The target is a Clan AA aspartic protease from Chloroflexota.

Target sequence: MGHIYVDSIIQSKDGERTVKMSVDTGSTFSMLPQALVAELAMMQLPGWKQKVELADGSVKEYPVAIGTIEVAGRKSTGERVLIAEVSEPVLGVLTLEALGLTVDPTTREVKASRSWQARGPWEARPIA

Starting nanobody, numbered sequentially along the chain: EVQLVESGGGLVQAGGSLRLSCVASGITVSDSYLAWYRQPPGNERDWVATIYDDIILYADSVKGRFTVSRDNAKNTLYLQMNSLEPEDTATYYCWDQENDIWGQGTLVTVSS

This is the structural model for those sequences.
């Protein structure tokens, strides 16, 4: 896990930037350090925090930023990310699902999700 | 000087509708990260909706009932509130992220 990197294009009102992100299918949320959120001019929601249960059972609250994220030509607008003390940016499961992407466990590459390809106009799955 | 001025609040019966306005000066609404917040009496401010670029996000409690829109010619952000409930009673605020500026608020009271 965490050995897969992708280039992510993050868009803001100041333009767009390519950010190298570590793909972590064990993380529900994408995470960016505060300095990077500020550099990217992402929208930060005052007073809005995301509660996350950690592996030791404790609960931690993270501030949230919003941006448009593009990976492999697939774009998710209004994508929520946690602002966290991480050594490198993390691309989590909710962002992968929003983009219709998954990790192939055999090749360890990011590819189109089978469930995304089946989600034509006749079927949709809500994401939290 | 950046200013945000909310208006359109008032007393309305449950199930009714109101349209709030946020008139901006010193910024361009179409180029700004803007949000609606509300502060119920005796409580903290709660996020209601956000607009940036062409993206609009809603809090779960208002999704499907509230709609955000813009009028670029009037440099005004709107909040259309339908199917109002007593728990929607609050002072509603417009917020600009870049300058960290809040309006003075407009009071909405929903009676049962």
């Amino acid at each position: 896990m965490g050995h897969i990197y992708v280039d992510s294009i993050i868009q803001s009102k100041d333009g767009e930037r390519t950010v190298k992100m570590s793909v972590d299918t064990g993380s529900t949320f994408s995470m960016l350090p505060q300095a990077l959120v500020a550099e990217l001019a992402m929208m930060q929601l005052p007073g809005w925090k995301q509660k996350v249960e950690l592996a030791d059972g404790s609960v931690k609250e993270y501030p949230v930023a919003i941006g448009t994220i593009e990976v492999a030509g697939r774009k998710s607008t209004g994508e929520r990310v946690l602002i966290a003390e991480v050594s490198e940016p993390v691309l989590g499961v909710l962002t992968l699902e929003a983009l219709g992407l998954t990790v192939d466990p055999t090749t360890r590459e990011v590819k189109a999700s089978r469930s995304w390809q089946a989600r034509g106009p006749w079927e949709a799955r809500p994401i939290a | 000087e950046v200013q945000l001025v909310e208006s359109g609040g008032g007393l309305v019966q449950a199930g009714g509708s109101l349209r709030l306005s946020c008139v901006a000066s010193g910024i361009t609404v179409s180029d700004s990260y803007l949000a609606w917040y509300r502060q119920p009496p005796g409580n903290e401010r709660d996020w209601v909706a956000t607009i940036y670029d062409d993206i609009i996000l809603y809090a779960d409690s208002v999704k499907g009932r509230f709609t955000v829109s813009r009028d670029n010619a009037k440099n005004t952000l709107y909040l259309q509130m339908n199917s109002l409930e007593p728990e929607d009673t609050a002072t509603y605020y417009c917020w600009d992220q870049e300058n960290d500026i809040w309006g003075q608020g407009t009071l909405v009271t929903v009676s049962s």

All structures and changes in binding described here are computed predictions, and none has been checked by measurement.

## Mutant 1: Y33F

Y33, in the nanobody's CDR1, rests against target K13 and M43 and hydrogen bonds to the backbone of K13 and A41. What happens when Y33F removes its hydroxyl?

The modelled interaction gets weaker, and the starting design remains the parent. No reliable pose emerges, though losing the hydroxyl's hydrogen bonds is a plausible cause.

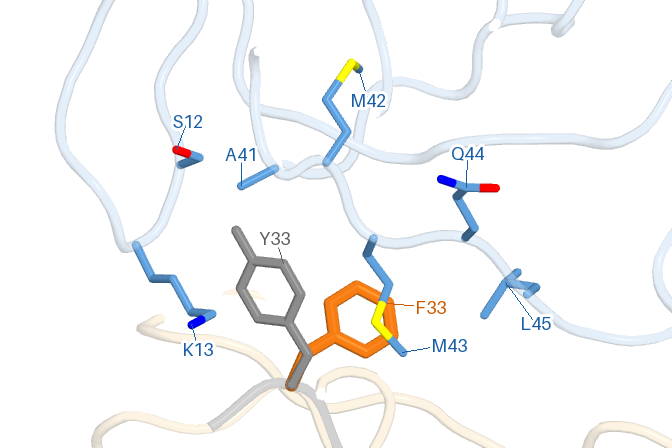
Y33F laid onto the parent's pose near target K13, A41 and M43, with the old side chain gray, the new one orange and target residues blue. These views use one predicted model apiece and draw its polar contacts as dashes; the text follows the consensus of the predictions, so the two can differ.

## Mutant 2: E98D

In CDR3, E98 forms a salt bridge with target K13. How does the shorter acid of E98D fare?

It brings a predicted gain and becomes the parent. D98 makes the same salt bridge, so the contacts don't explain the difference, but a shorter side chain may lose less freedom on pairing.

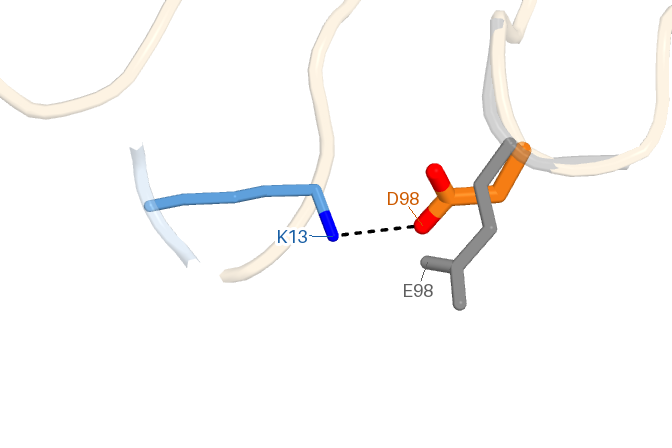
E98D beside target K13.

## Mutant 3: Y33W

The parent's Y33 touches target K13 and M43 and bonds to the K13 backbone. What does the larger ring of Y33W do?

Predicted binding is weaker, so tyrosine stays. The mutant cannot be placed with confidence, and the indole may simply be too bulky here.

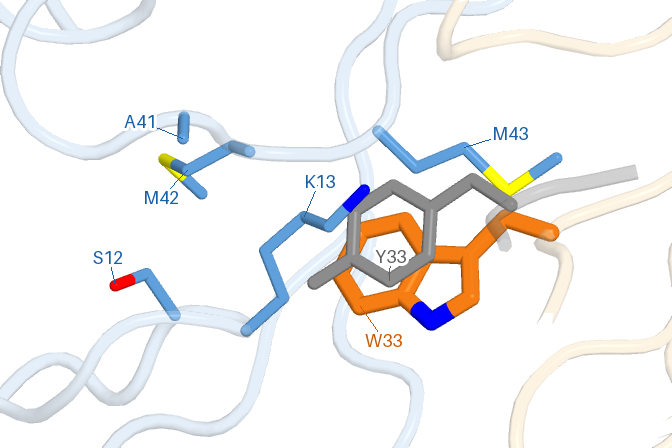
Y33W near target K13, A41, M42 and M43.

## Mutant 4: I55L

I55, in CDR2, leans on target T77. Does moving its branch point with I55L make a difference?

The modelled interaction gets stronger, and L55 is carried forward. It still touches T77, while binder Y52 gains contact with target G67 and hydrogen bonds to the backbone and side chain of T68. Binder W95 loses contact with target M43. The benefit may be indirect, with leucine letting Y52 settle better.

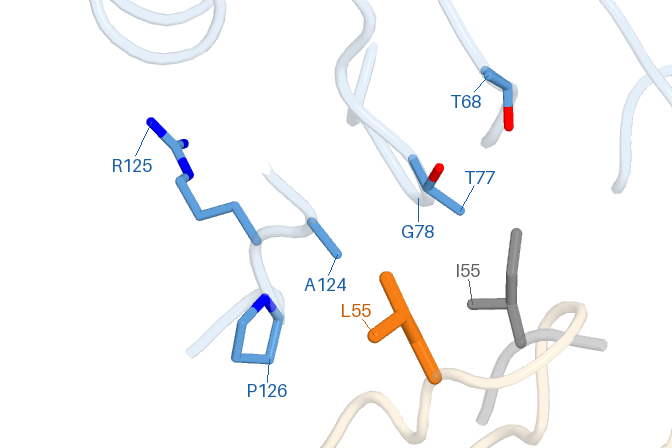
I55L with target T68, T77 and G78.

## Mutant 5: Y52K

Besides bonding to target T68, CDR2's Y52 now lies against M43, I66, G67, T77 and G78. What follows when Y52K trades the ring for a flexible, charged chain?

A large predicted loss follows, and the parent stands. There is no trustworthy pose, but lysine probably covers this uncharged patch poorly and is costly to bury.

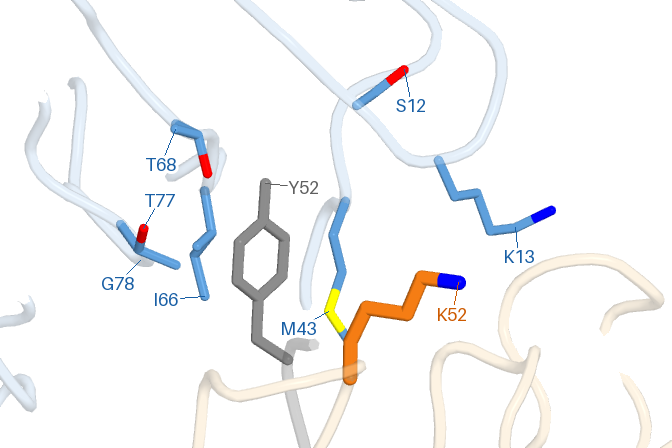
Y52K laid onto the parent's pose near target M43, I66, T68 and T77.

## Mutant 6: L55I and L57A

Binder L55 touches target T77, and binder L57 touches target I66. How do L55I and L57A behave together?

Predicted binding is weaker, and neither is kept. The pose shifts, leaving I55 only grazing target T68, T77 and G78, and A57 hardly reaching I66 and R80. Binder Y52 gains target K13 but loses I66, G67 and its bond to the T68 backbone. Undoing I55L and trimming a hydrophobic contact could both contribute.

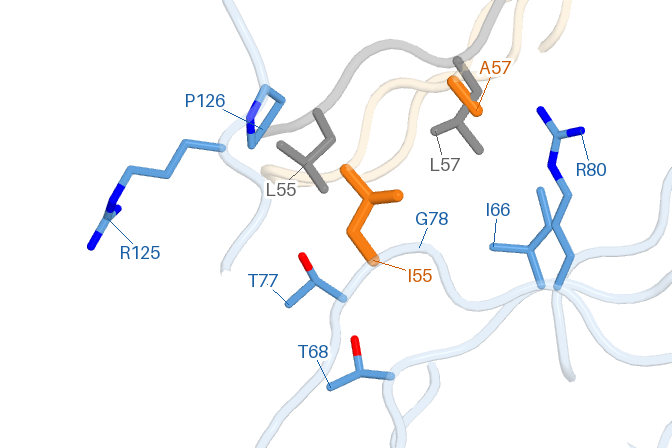
L55I and L57A with target I66, T77, G78 and R80.

## Mutant 7: Y33W and L57T

The parent's Y33 sits on target K13 and M43, and its L57 on I66. What comes of pairing Y33W with the small, polar replacement L57T?

The modelled interaction gets much weaker, and both are dropped. No dependable pose is found. Y33W alone gave a predicted loss in an earlier parent, and threonine may add to it by covering I66 less well.

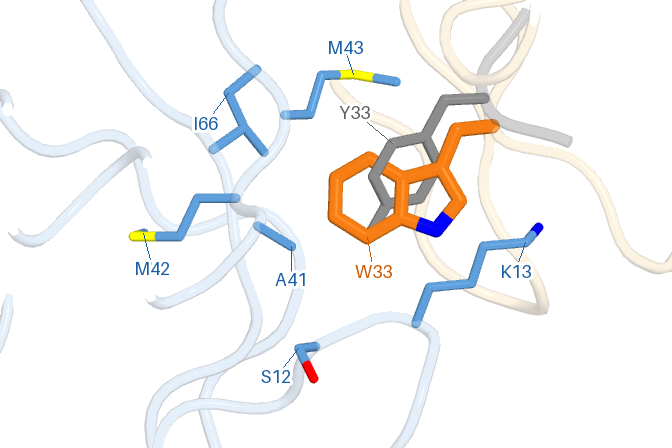
Y33W in the double mutant, near target K13, M43 and I66.

## Mutant 8: L55D

Binder L55 meets target T77 without a hydrogen bond. What if L55D offers that threonine a polar partner?

The result is a predicted loss, so leucine stays. D55 does touch and hydrogen bond to T77, but binder Y52 loses its T77 contact and its bond to the target's T68 side chain. The new bond may not repay those losses and the cost of stripping water from a carboxylate.

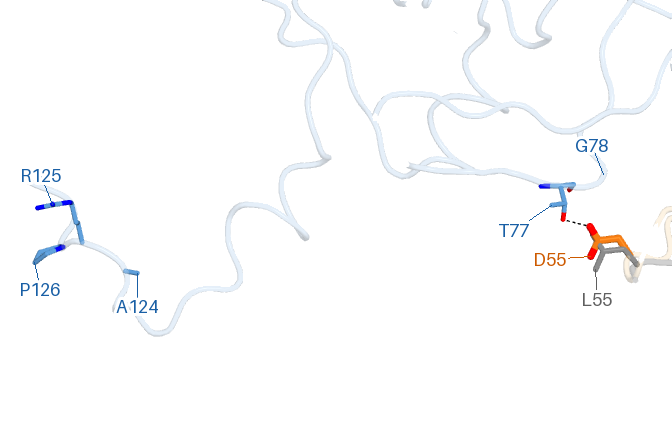
L55D beside target T77, G78 and R125.

## Mutant 9: L55K and Q97W

Binder L55 rests on target T77, while Q97 in CDR3 touches target M43 and bonds to the Q44 backbone. What do L55K and Q97W do in combination?

Predicted binding is stronger, and both enter the parent. K55 keeps the T77 contact and bonds to its backbone, W97 spreads across target K13, M42 and M43, and binder D98 now also presses against K13. Binder Y33 and Y52 lose their hydrogen bonds to target K13 and T68. Broader packing may outweigh those bonds, though this mutant alone cannot divide the credit.

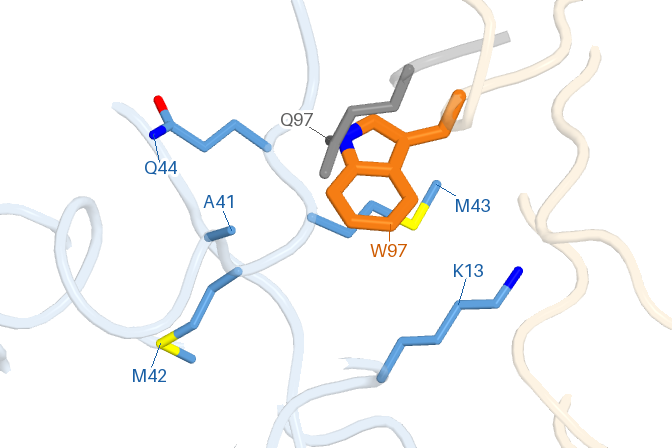
Q97W with target K13, M42, M43 and Q44.

## Mutant 10: Y52E

In this parent, Y52 covers target M43, I66, G67 and G78. How does that patch respond to the acid of Y52E?

The predicted loss is large, and tyrosine is retained. As with lysine, no convincing pose appears. Since both charges fare badly, the patch probably favors a broad, neutral ring.

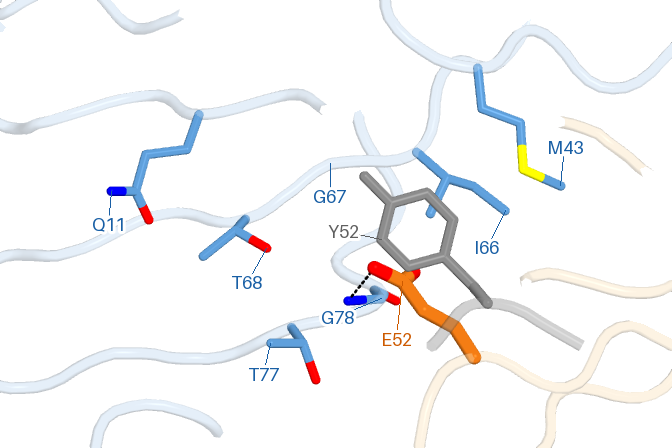
Y52E near target M43, I66, G67 and G78.

## Mutant 11: Y52F

Y52F keeps the binder's ring, which lies on target M43, I66, G67 and G78, and removes only the hydroxyl. Does that atom matter?

Predicted binding is much weaker, so the parent is unchanged. The pose shifts, and F52 holds on to only I66 and G78. The hydroxyl may help seat the ring, although it shows no hydrogen bond to the target in this parent.

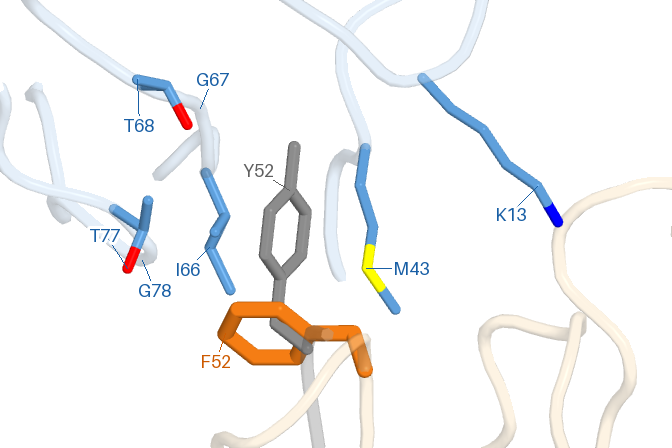
Y52F with target M43, I66, T68 and G78.

## Mutant 12: K55F

The binder's K55 touches target T77 and bonds to its backbone. What does an aromatic replacement, K55F, bring?

It brings a predicted loss, and lysine stays. F55 reaches target A124 and P126 as well as T77, but the backbone bond is gone. The extra contacts may be too peripheral to compensate.

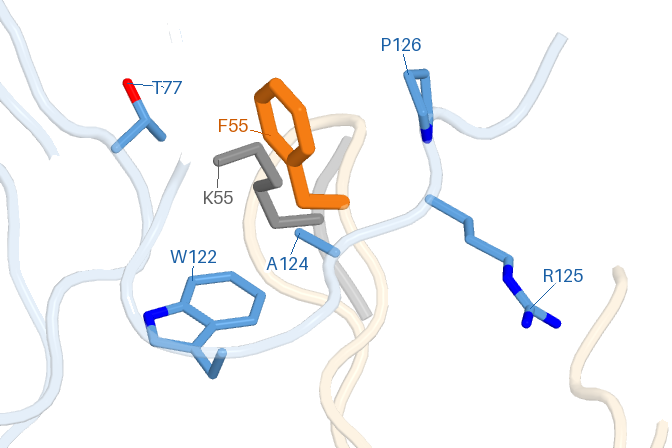
K55F beside target T77, A124 and P126.

## Mutant 13: D53Q

D53, in CDR2, only brushes target T77. What changes when D53Q makes it longer and neutral?

The modelled interaction gets stronger, making this the new parent. Q53 settles against T77, as does binder Y52, and binder K55 picks up target G78. Added reach and the removal of a charge likely let the loop fit more closely.

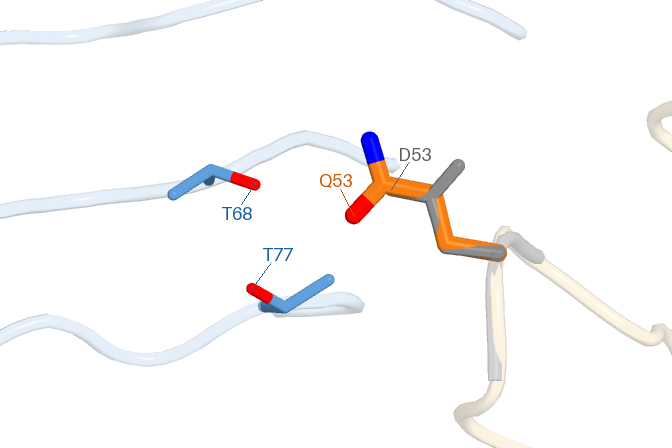
D53Q with target T68 and T77.

## Mutant 14: W97Q

Binder W97 spans target K13, M42 and M43. What happens when W97Q restores the original glutamine?

Predicted binding is far weaker, so tryptophan remains. Q97 touches M43 and bonds to the target backbone at M42 and Q44, and binder Y33 regains its bond to K13. However, the ring's packing on K13 and M42 disappears, along with binder D98's packing on K13. This reversal isolates position 97 and suggests that covering this surface is worth more than those hydrogen bonds.

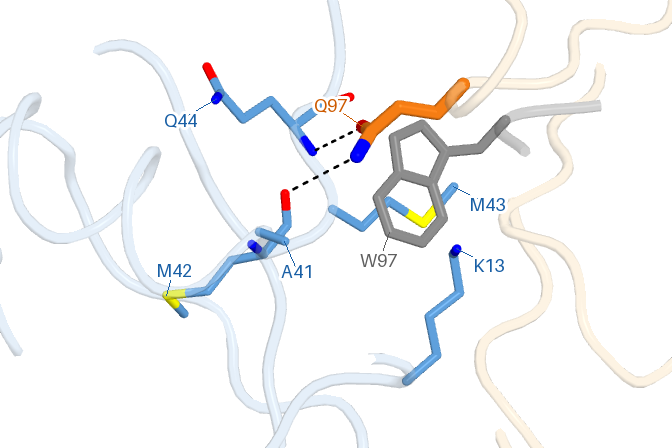
W97Q near target K13, M42, M43 and Q44.

## Mutant 15: Y52F beside Q53

With Q53 next door, binder Y52 contacts target M43, I66, G67, T77 and G78. How does Y52F fare in this setting?

The modelled interaction gets weaker, though less sharply than before, and the replacement is dropped. F52 keeps all those contacts, while binder W97 loses target K13 and binder D31 gains a backbone hydrogen bond to it. These mixed changes offer no clear explanation.

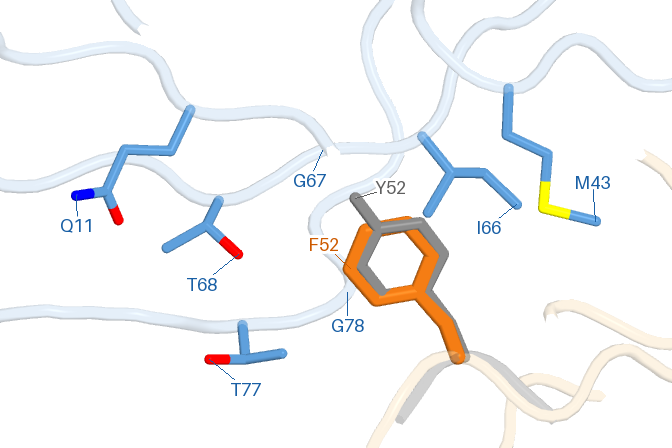
Y52F with target M43, I66, G67, T77 and G78.

## Mutant 16: Y33K and D98L

Binder Y33 and D98 both lie against target K13, with D98 supplying the salt bridge. What is the effect of Y33K together with D98L?

The pair gives a large predicted loss and is not kept. The pose is uncertain, but placing a positive charge near K13 while removing its acidic partner is probably unfavorable. Neither replacement can be blamed alone.

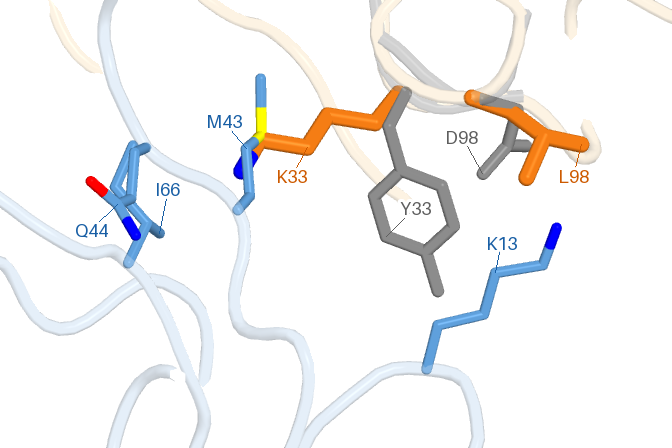
Y33K and D98L laid onto the parent's pose near target K13 and M43.

## Mutant 17: Y33L

The parent's Y33 rests on target K13. What does Y33L, hydrophobic but without a ring, do there?

Predicted binding is much weaker, and Y33 stays. With no reliable pose to inspect, one reading is that leucine lacks both the flat face and the polar tip that suit this spot.

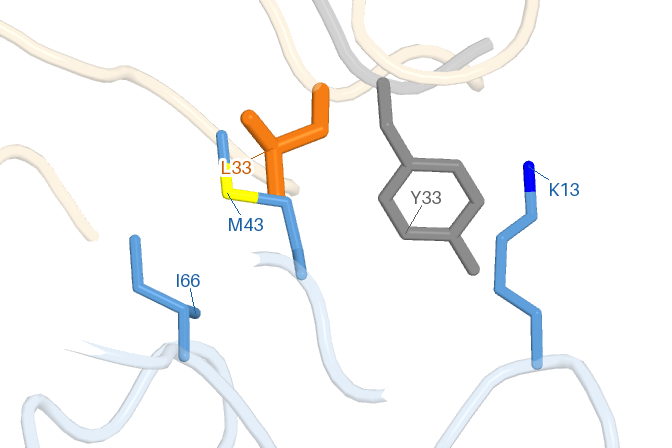
Y33L near target K13, M43 and I66.

## What this target wants

The best design is mutant 13, which carries D53Q, I55K, Q97W and E98D relative to the start. Its predicted binding is far stronger than the starting nanobody's, and its interface is modelled with confidence.

Final sequence: EVQLVESGGGLVQAGGSLRLSCVASGITVSDSYLAWYRQPPGNERDWVATIYQDKILYADSVKGRFTVSRDNAKNTLYLQMNSLEPEDTATYYCWDWDNDIWGQGTLVTVSS

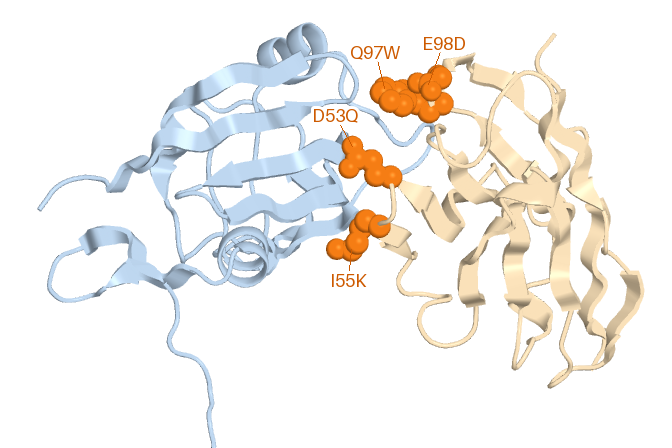
The final complex, with the target pale blue, the binder pale orange and side chains that differ from the start as orange spheres.

Around the target's loop residues K13, M42 and M43, the predictions favor a binder with tyrosine at 33, tryptophan at 97 and a short acid at 98 to pair with K13. On the target strands carrying I66, G67, T77 and G78, they favor tyrosine at 52 and neutral glutamine at 53. Binder position 55 is subtler: leucine outperforms isoleucine and aspartate, and lysine outperforms phenylalanine, but lysine and leucine are never compared on their own.

Binder L57 covers target I66 and seems worth keeping, although it is replaced only in double mutants. Binder Y37, W47, T50, W95 and W102 complete the interface, mostly along the target loop from M43 to W48, and remain untested.

The predictions argue against charge at 52, removing either tyrosine hydroxyl at 33 or 52, swapping Y33 for a larger ring or an aliphatic chain, and trading W97's broad packing for hydrogen bonds.